The target was a DUF1818 domain-containing protein.

Target sequence: MERLVKHGEGWRIGWDPEAPNYKGLVGGEDWAFELTESELNDFCRLLLQLAQTMSEMASELMDEEKITCEAESDWLWMEVEGYPSAYTLRLILNQGRCCEGSWVATAVPGLLAAAKSLKVF

Starting binder: SRYEEAQARQRRFFEEAYRLFEEYFPEVLEEDGIELSEEGKEKVRARQEEFASYMALFTKESFEELTQPEALKPLIRRFIERYEEEAAQ

Here is the predicted structure of the unmutated complex.
Amino acid sequence: MERLVKHGEGWRIGWDPEAPNYKGLVGGEDWAFELTESELNDFCRLLLQLAQTMSEMASELMDEEKITCEAESDWLWMEVEGYPSAYTLRLILNQGRCCEGSWVATAVPGLLAAAKSLKVF
Amino acid sequence: SRYEEAQARQRRFFEEAYRLFEEYFPEVLEEDGIELSEEGKEKVRARQEEFASYMALFTKESFEELTQPEALKPLIRRFIERYEEEAAQ
């Protein structure tokens, strides 16, 4: 995969296969975390999993109740909270660096679409 | 590990959601007057694992709220309707 950086309002995601250690990047407009390849892979996988769960639970009843889903790997903890139509995303890096980031609900659809197109294999 | 504990919790929620789907599926069919062929019932049951896998990602509080019958039955009905439409194509 070639070097790639995608961005939108409130989010960024990047991949640099030539970087020696931290090939991945995720963030907002004025912040970002460098990620290892494994961390970026987990980020994209867990985000898709959480987003699919939220979309499958979209219903008239679900839009009236705030719900929370979480997923975790050895390297990441991720949480979505809100409504199926509009939810925030949180990321915490589990190992070593202990960084935390969050995206407002309006940033999540673009970030999700970009993460789907990145798919690191 | 924390990851292993999260996986164990998700397995428990998966199993409970699977059982609740099986328990309430006939009630939803009866209450909504939905008639499915035996083939239609089998197609919906084939998706029962998918329903349970989505439910397994909720936190404890969200899972407890969504598994109350008044919240759960509408979710099951929507799941049936989605696959019924696909099966009719």
């Amino acid at each position: 995969m070639e070097r790639l950086v995608k961005h939108g309002e409130g989010w960024r995601i990047g991949w640099d296969p030539e970087a020696p250690n931290y090939k991945g990047l995720v963030g907002g407009e004025d912040w970002a975390f460098e990620l290892t390849e494994s961390e970026l892979n987990d980020f994209c996988r867990l985000l898709l999993q959480l987003a699919q769960t939220m979309s499958e639970m979209a219903s008239e009843l679900m839009d009236e109740e705030k719900i929370t889903c979480e997923a975790e790997s050895d390297w990441l903890w991720m949480e979505v909270e809100g409504y199926p139509s509009a939810y925030t995303l949180r990321l915490i890096l589990n190992q070593g660096r202990c960084c935390e980031g969050s995206w407002v609900a309006t940033a999540v659809p673009g970030l999700l679409a970009a993460a789907k197109s990145l798919k690191v294999f | 590990s924390r990851y292993e504990e999260a996986q164990a919790r998700q397995r428990r929620f998966f199993e409970e959601a699977y059982r609740l789907f099986e328990e309430y599926f006939p009630e939803v069919l009866e209450e909504d007057g939905i008639e499915l062929s035996e083939e239609g019932k089998e197609k919906v049951r084939a998706r029962q694992e998918e329903f349970a896998s989505y439910m397994a990602l909720f936190t404890k509080e969200s899972f407890e709220e969504l598994t109350q019958p008044e919240a759960l039955k509408p979710l099951i009905r929507r799941f049936i309707e989605r696959y019924e439409e696909e099966a009719a194509q």

None of these binders was made or assayed, and every structure and binding outcome here was computed.

The first step put glutamine in place of the binder's Arg9 and leucine in place of Ser62, and was predicted to impair binding severely. Arg9, in helix 1, had formed a salt bridge with target Glu70, and Ser62, in helix 3, had hydrogen-bonded to the backbone of target Thr68. Glutamine lacks the charge and leucine the hydroxyl, so either could have been responsible. The variant could not be placed reliably on the target, and the starting design remained the baseline.

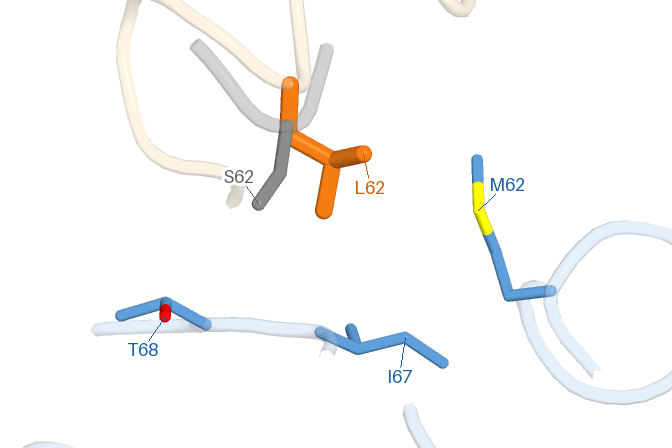
Leucine (orange) in place of binder Ser62 (gray), with target Met62, Ile67 and Thr68 in blue. Each close-up shows one of several predicted models, with close polar atoms joined by dashes; the discussion ignores those that don't recur across predictions.

For asparagine in place of Tyr3 with valine in place of Phe58, the computed outcome against the baseline was a large loss. Tyr3 had rested against target Glu72 and Ser73, while Phe58, in a binder loop, had nestled among target Thr53, Met57, Ile67 and Cys69. Valine may have been too small for that largely hydrophobic patch, but with two mutations and no trustworthy model of the complex, the cause stayed open.

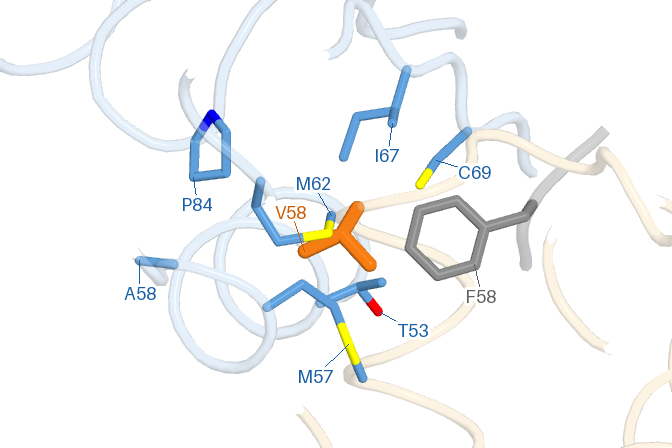
Valine in place of binder Phe58, laid onto the earlier pose, with target residues including Thr53, Met57, Ile67 and Cys69.

For predicted binding, serine in place of Gln10 was inconsequential. This helix 1 glutamine had only grazed target Glu70 and Ala71, and serine made no consistent contact, so there was apparently little to lose. The baseline kept its glutamine.

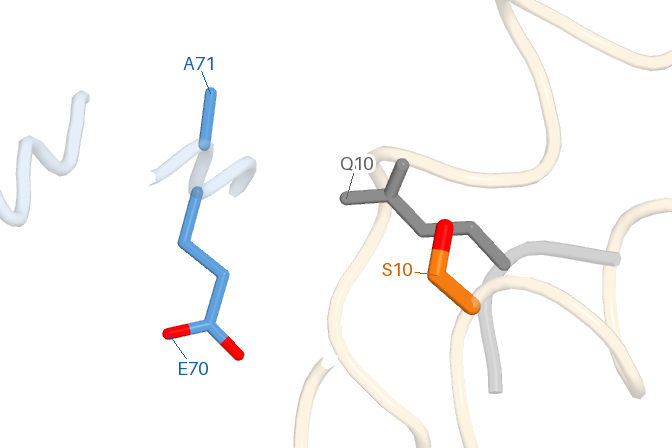
Serine in place of binder Gln10, with target Glu70 and Ala71.

Introducing glutamine in place of Arg2 gave no real shift in modelled binding. Arginine had brushed target Glu72 and Trp77, and glutamine lay just as loosely by Glu72 and Asn94. The binder's neighbouring Tyr3 picked up a contact with target Asp74 to no evident benefit, and the mutation was not kept.

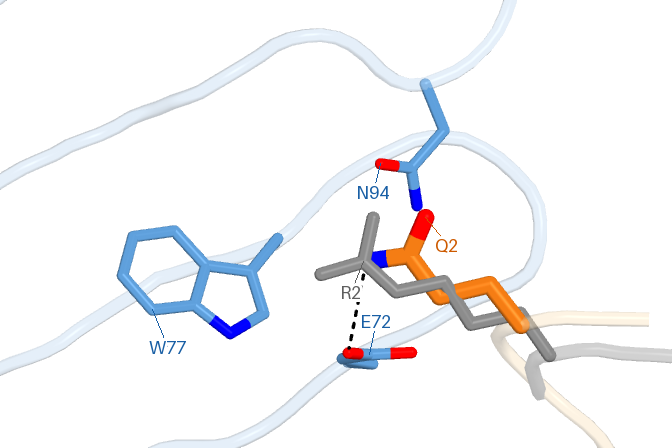
Glutamine in place of binder Arg2, with target Glu72, Trp77 and Asn94.

With aspartate in place of the binder's Glu65, there was reason to expect much weaker binding. This helix 3 glutamate had sat close to the target's own Glu65, one negative charge facing another. Aspartate kept that charge on a shorter side chain. No dependable bound arrangement emerged, so the contacts did not explain why it fared so much worse than glutamate.

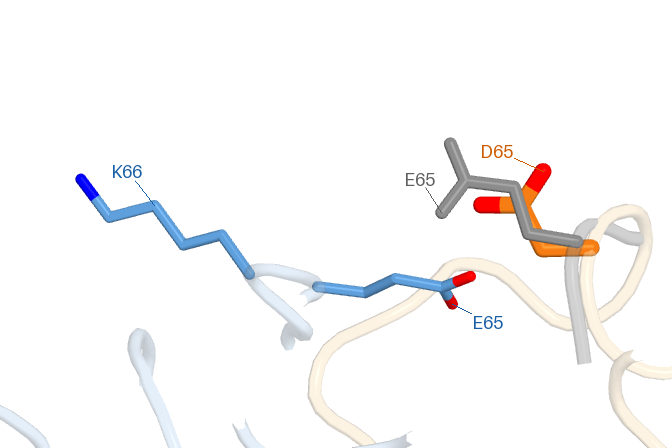
Aspartate in place of binder Glu65, laid onto the earlier pose, with target Glu65 and Lys66.

With arginine in place of that same Glu65, binding appeared enhanced in the prediction. The arginine lay along target Glu65, formed a salt bridge with it and hydrogen-bonded to the backbone of target Lys66. The likely explanation was that a repulsion had become an attraction, on a side chain long enough to reach the main chain too. This variant became the baseline.

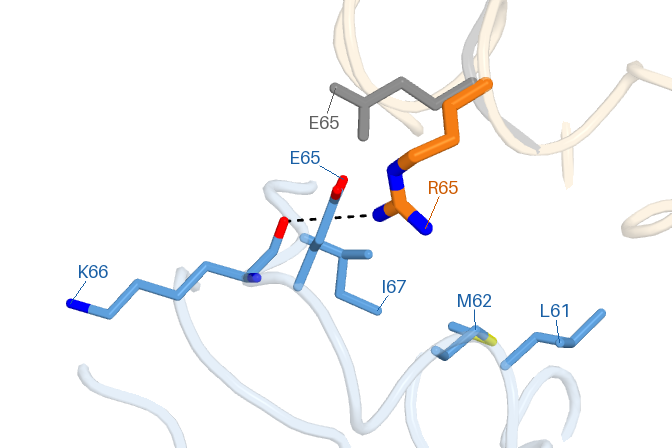
Arginine in place of binder Glu65, with target Leu61, Met62, Glu65, Lys66 and Ile67.

Asparagine in place of Arg9, together with serine in place of Tyr54, appeared to impair modelled binding badly. Asparagine gave up the salt bridge to target Glu70. In helix 2, Tyr54 had spread across Gln52, Thr53, Glu56 and Met57 of the target's helix, whereas serine reached only Met57. Binder Phe58 and Arg78 lost contacts as well, and the damage could not be assigned to either mutation alone.

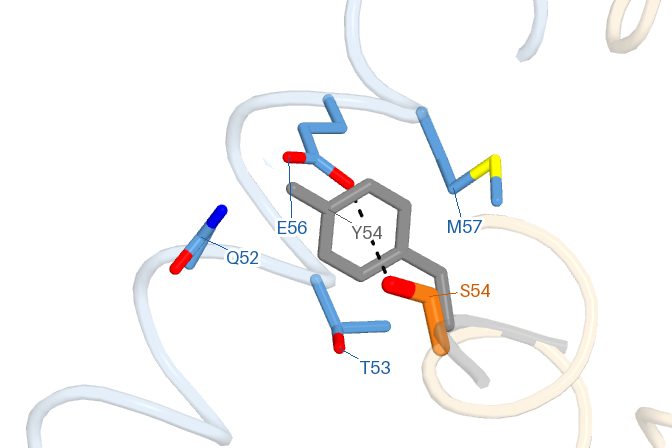
Serine in place of binder Tyr54, with target Gln52, Thr53, Glu56 and Met57.

Isoleucine in place of Phe79 came out as a predicted loss relative to the baseline. Phe79, in helix 4, had made no steady contact with the target, and isoleucine only skimmed target Glu60. Yet binder Phe51 and Met55 both came away from target Met57, and Phe58 from Thr53. In this background, the ring may have been supporting other interface side chains.

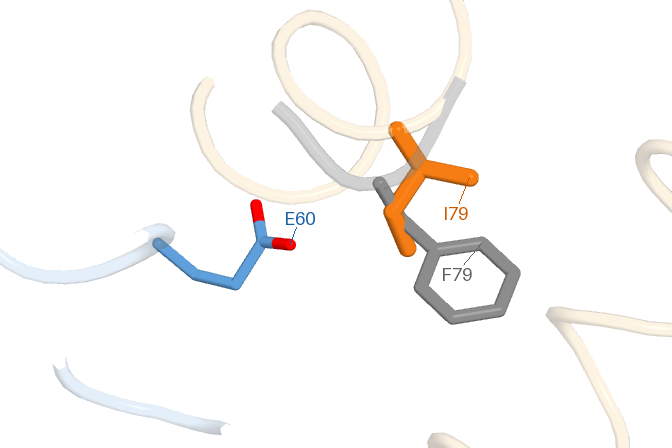
Isoleucine in place of binder Phe79, with the old binder laid onto the new pose and target Glu60 drawn.

Phenylalanine in place of Tyr54 was very harmful to computed binding. Only the hydroxyl was removed from the ring that had covered the target's helix, yet the binder no longer settled into a credible position. That suggested a polar role for the tyrosine. It had hydrogen-bonded to target Gln52 in the starting design, although that bond was not evident in the current baseline, so the explanation was tentative.

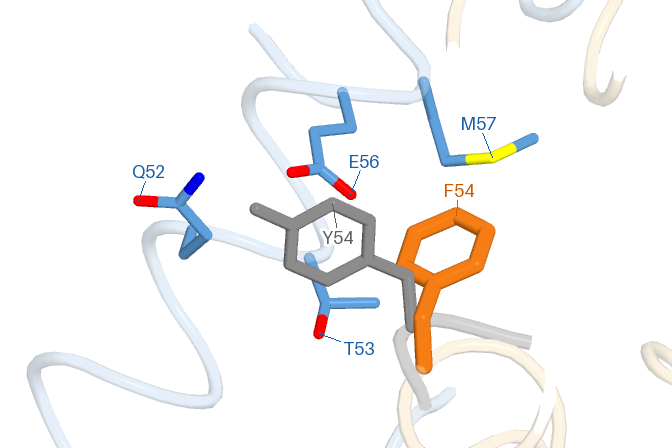
Phenylalanine in place of binder Tyr54, with target Gln52, Thr53, Glu56 and Met57.

Putting alanine in place of Tyr3 produced essentially no shift in predicted binding. The tyrosine had leaned on target Glu72, and alanine made only glancing contact with Glu72, Ser73 and Asp74. The ring seemed dispensable, which cast suspicion on the Phe58 mutation in the earlier pair without proving the case. The baseline was unchanged.

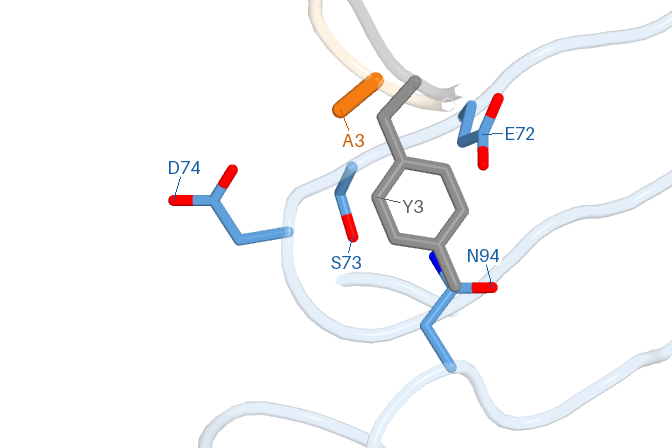
Alanine in place of binder Tyr3, with target Glu72, Ser73, Asp74 and Asn94.

Valine in place of Met55, combined with leucine in place of Ser62, gave reason to expect far weaker binding. Met55 had lain against target Met57, and Ser62 had bonded to the backbone of target Thr68. Valine has less reach, and a leucine side chain cannot hydrogen-bond, but the modelled complex was too uncertain to interpret. Leu62 had now featured in two large losses, both times with another mutation.

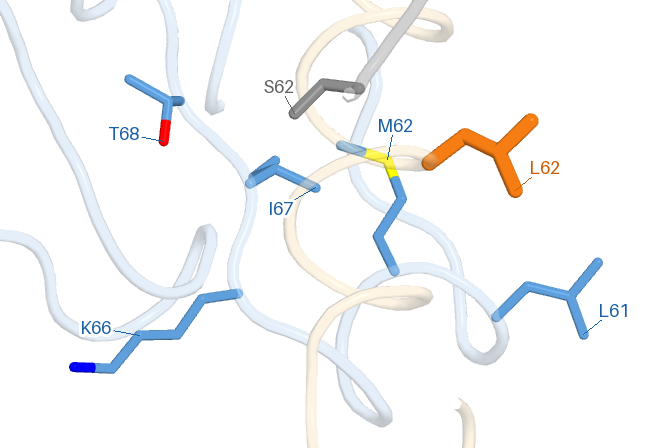
Leucine in place of binder Ser62, laid onto the earlier pose, with target residues including Lys66, Ile67 and Thr68.

With lysine in place of Tyr54 and asparagine in place of Arg65, computed binding appeared greatly diminished. Lysine gained a salt bridge to target Glu56 but abandoned Gln52 and Thr53. Asparagine hydrogen-bonded to target Glu65, without arginine's salt bridge or its bond to the Lys66 backbone. The new polar contacts apparently did not repay what the pair had removed.

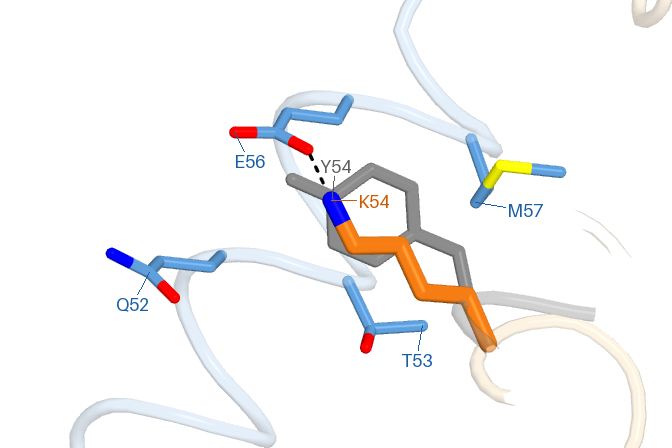
Lysine in place of binder Tyr54, with target Gln52, Thr53, Glu56 and Met57.

The next step, methionine in place of Leu57 with tyrosine in place of Leu75, was predicted to impair binding. Leu57 had touched target Gln49 and paired backbone to backbone with Glu70. The binder shifted, and its new methionine paired with target Thr68 instead, lying among Thr53, Met57, Ile67 and Cys69. Leu75 had contacted target Met57, whereas tyrosine merely brushed Leu61. The altered backbone pairing may have suited the rest of the interface less well.

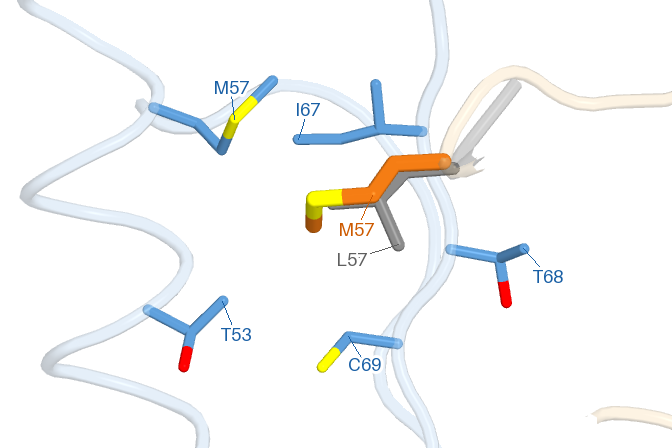
Methionine in place of binder Leu57, with the old binder laid onto the new pose and target Thr53, Met57, Ile67, Thr68 and Cys69 drawn.

For tyrosine in place of Arg78, the modelled result against the baseline was a loss. From helix 4, the arginine had rested on target Ala58 and hydrogen-bonded to its backbone. Tyrosine only skirted target Ser55, Glu56 and Ala58, and binder Leu75 and Arg82 also lost contacts. A rigid ring probably could not follow the path of the flexible arginine.

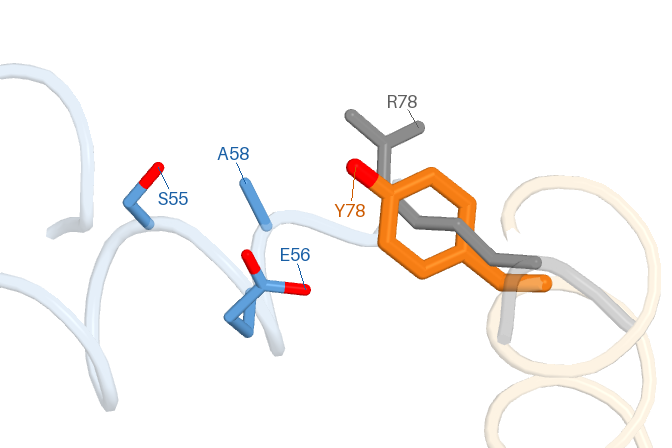
Tyrosine in place of binder Arg78, with target Ser55, Glu56 and Ala58.

Threonine in place of Arg2, along with leucine in place of Pro74, was beneficial for predicted binding. Threonine hydrogen-bonded to target Glu72, which arginine had hardly reached. In helix 4, proline had contacted target Leu61, and the larger leucine covered Glu60 as well. Either could have supplied the gain, and both were carried into the new baseline.

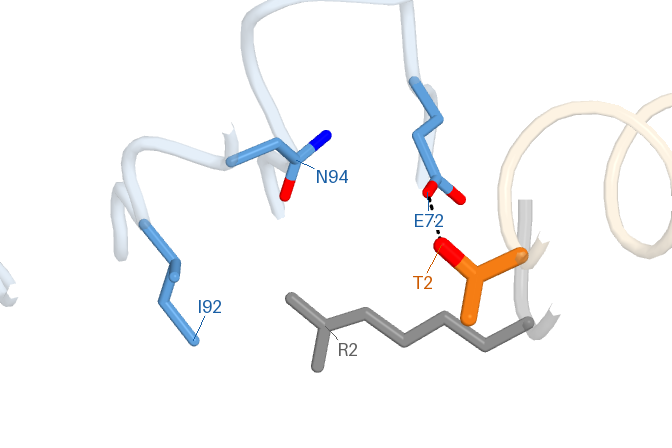
Threonine in place of binder Arg2, with target Glu72, Ile92 and Asn94.

Introducing methionine in place of Arg82 brought a steep decline in computed binding. This helix 4 arginine had been donating a hydrogen bond to the backbone of target Ala58, whereas methionine simply lay against Glu56. Losing both a donor and a positive charge beside an acidic stretch of the target was the plausible cost.

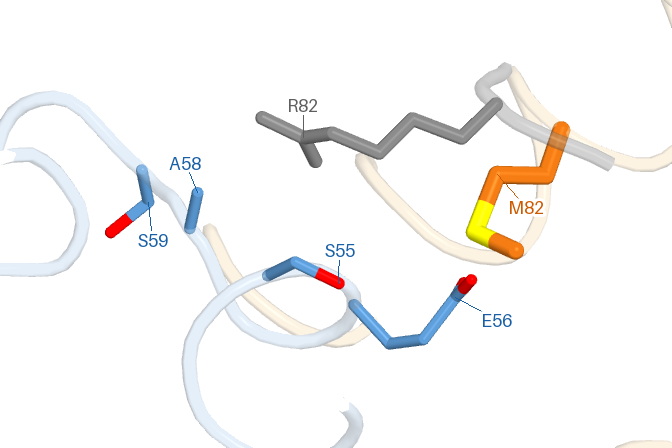
Methionine in place of binder Arg82, with target Ser55, Glu56, Ala58 and Ser59.

Serine in place of Thr2 with isoleucine in place of Phe79 was expected to make binding much weaker. Serine did not hold the hydrogen bond to target Glu72. In this baseline Phe79 had been touching target Glu56 and Met57, and isoleucine kept neither contact. Binder Tyr54, Phe58 and Thr59 also lost interactions, suggesting that the pair loosened the centre of the interface.

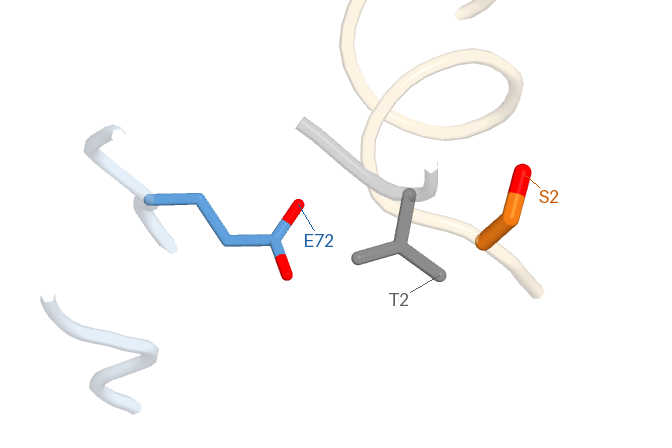
Serine in place of binder Thr2, with target Glu72.

With leucine in place of Phe51 and isoleucine in place of Phe79, modelled binding appeared enhanced. Both rings had contacted target Met57, and both smaller side chains instead met Glu60 as the binder shifted. Binder Arg47 gained salt bridges to target Glu56 and Glu60 and a hydrogen bond to the Glu56 backbone. Since Ile79 had fared poorly whenever Phe51 remained, trimming helices 2 and 4 together may have allowed the new seating, though Leu51 was never tried alone. Both mutations were kept.

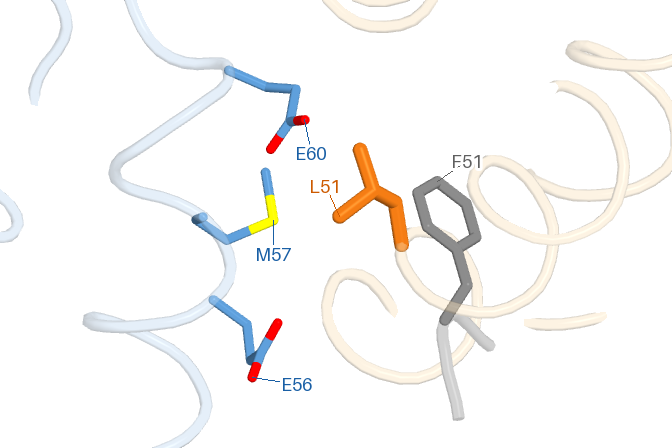
Leucine in place of binder Phe51, with target Glu56, Met57 and Glu60.

That variant was the best of the series, predicted to bind far better than the start and with a confidently modelled interface. It differed from the starting binder by Thr2, Leu51, Arg65, Leu74 and Ile79.

Final binder: STYEEAQARQRRFFEEAYRLFEEYFPEVLEEDGIELSEEGKEKVRARQEELASYMALFTKESFERLTQPEALKLLIRRIIERYEEEAAQ

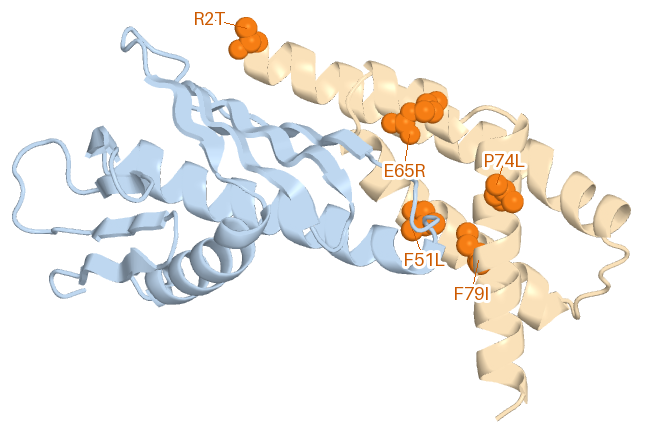
The whole final complex, with the target in pale blue, the binder in pale orange and the side chains that differ from the start as orange spheres.

Overall, the predictions favored a binder that covered the target's helix while pairing with its neighbouring strand. Binder Leu57 and Thr59 bonded backbone to backbone with target Glu70 and Thr68, flanked by a small hydrogen-bonding side chain at 62 and a positive charge at 9. Tyr54, Met55 and Phe58 gathered around target Met57. Position 54 called for tyrosine, hydroxyl included, while the case for Arg9, Met55, Leu57, Phe58 and Ser62 rested on their contacts and on paired mutations.

Around that centre, the models favored arginines facing the target's acidic surface and exposed backbone: binder Arg47 at Glu56 and Glu60, Arg78 at Glu60 and Glu65, Arg82 at Glu60, and Arg65 at the Lys66 backbone. Aliphatic side chains at binder positions 51, 75 and 79 lay against target Glu60, with isoleucine at 79 favored only alongside Leu51. Thr2 and Leu74 helped as a pair, though neither held a steady contact in the final complex, and positions 3 and 10 tolerated smaller residues. The predictions argued against an acidic residue at binder position 65, against trading Arg78 or Arg82 for the uncharged residues tried, and against shrinking the central side chains that covered target Met57.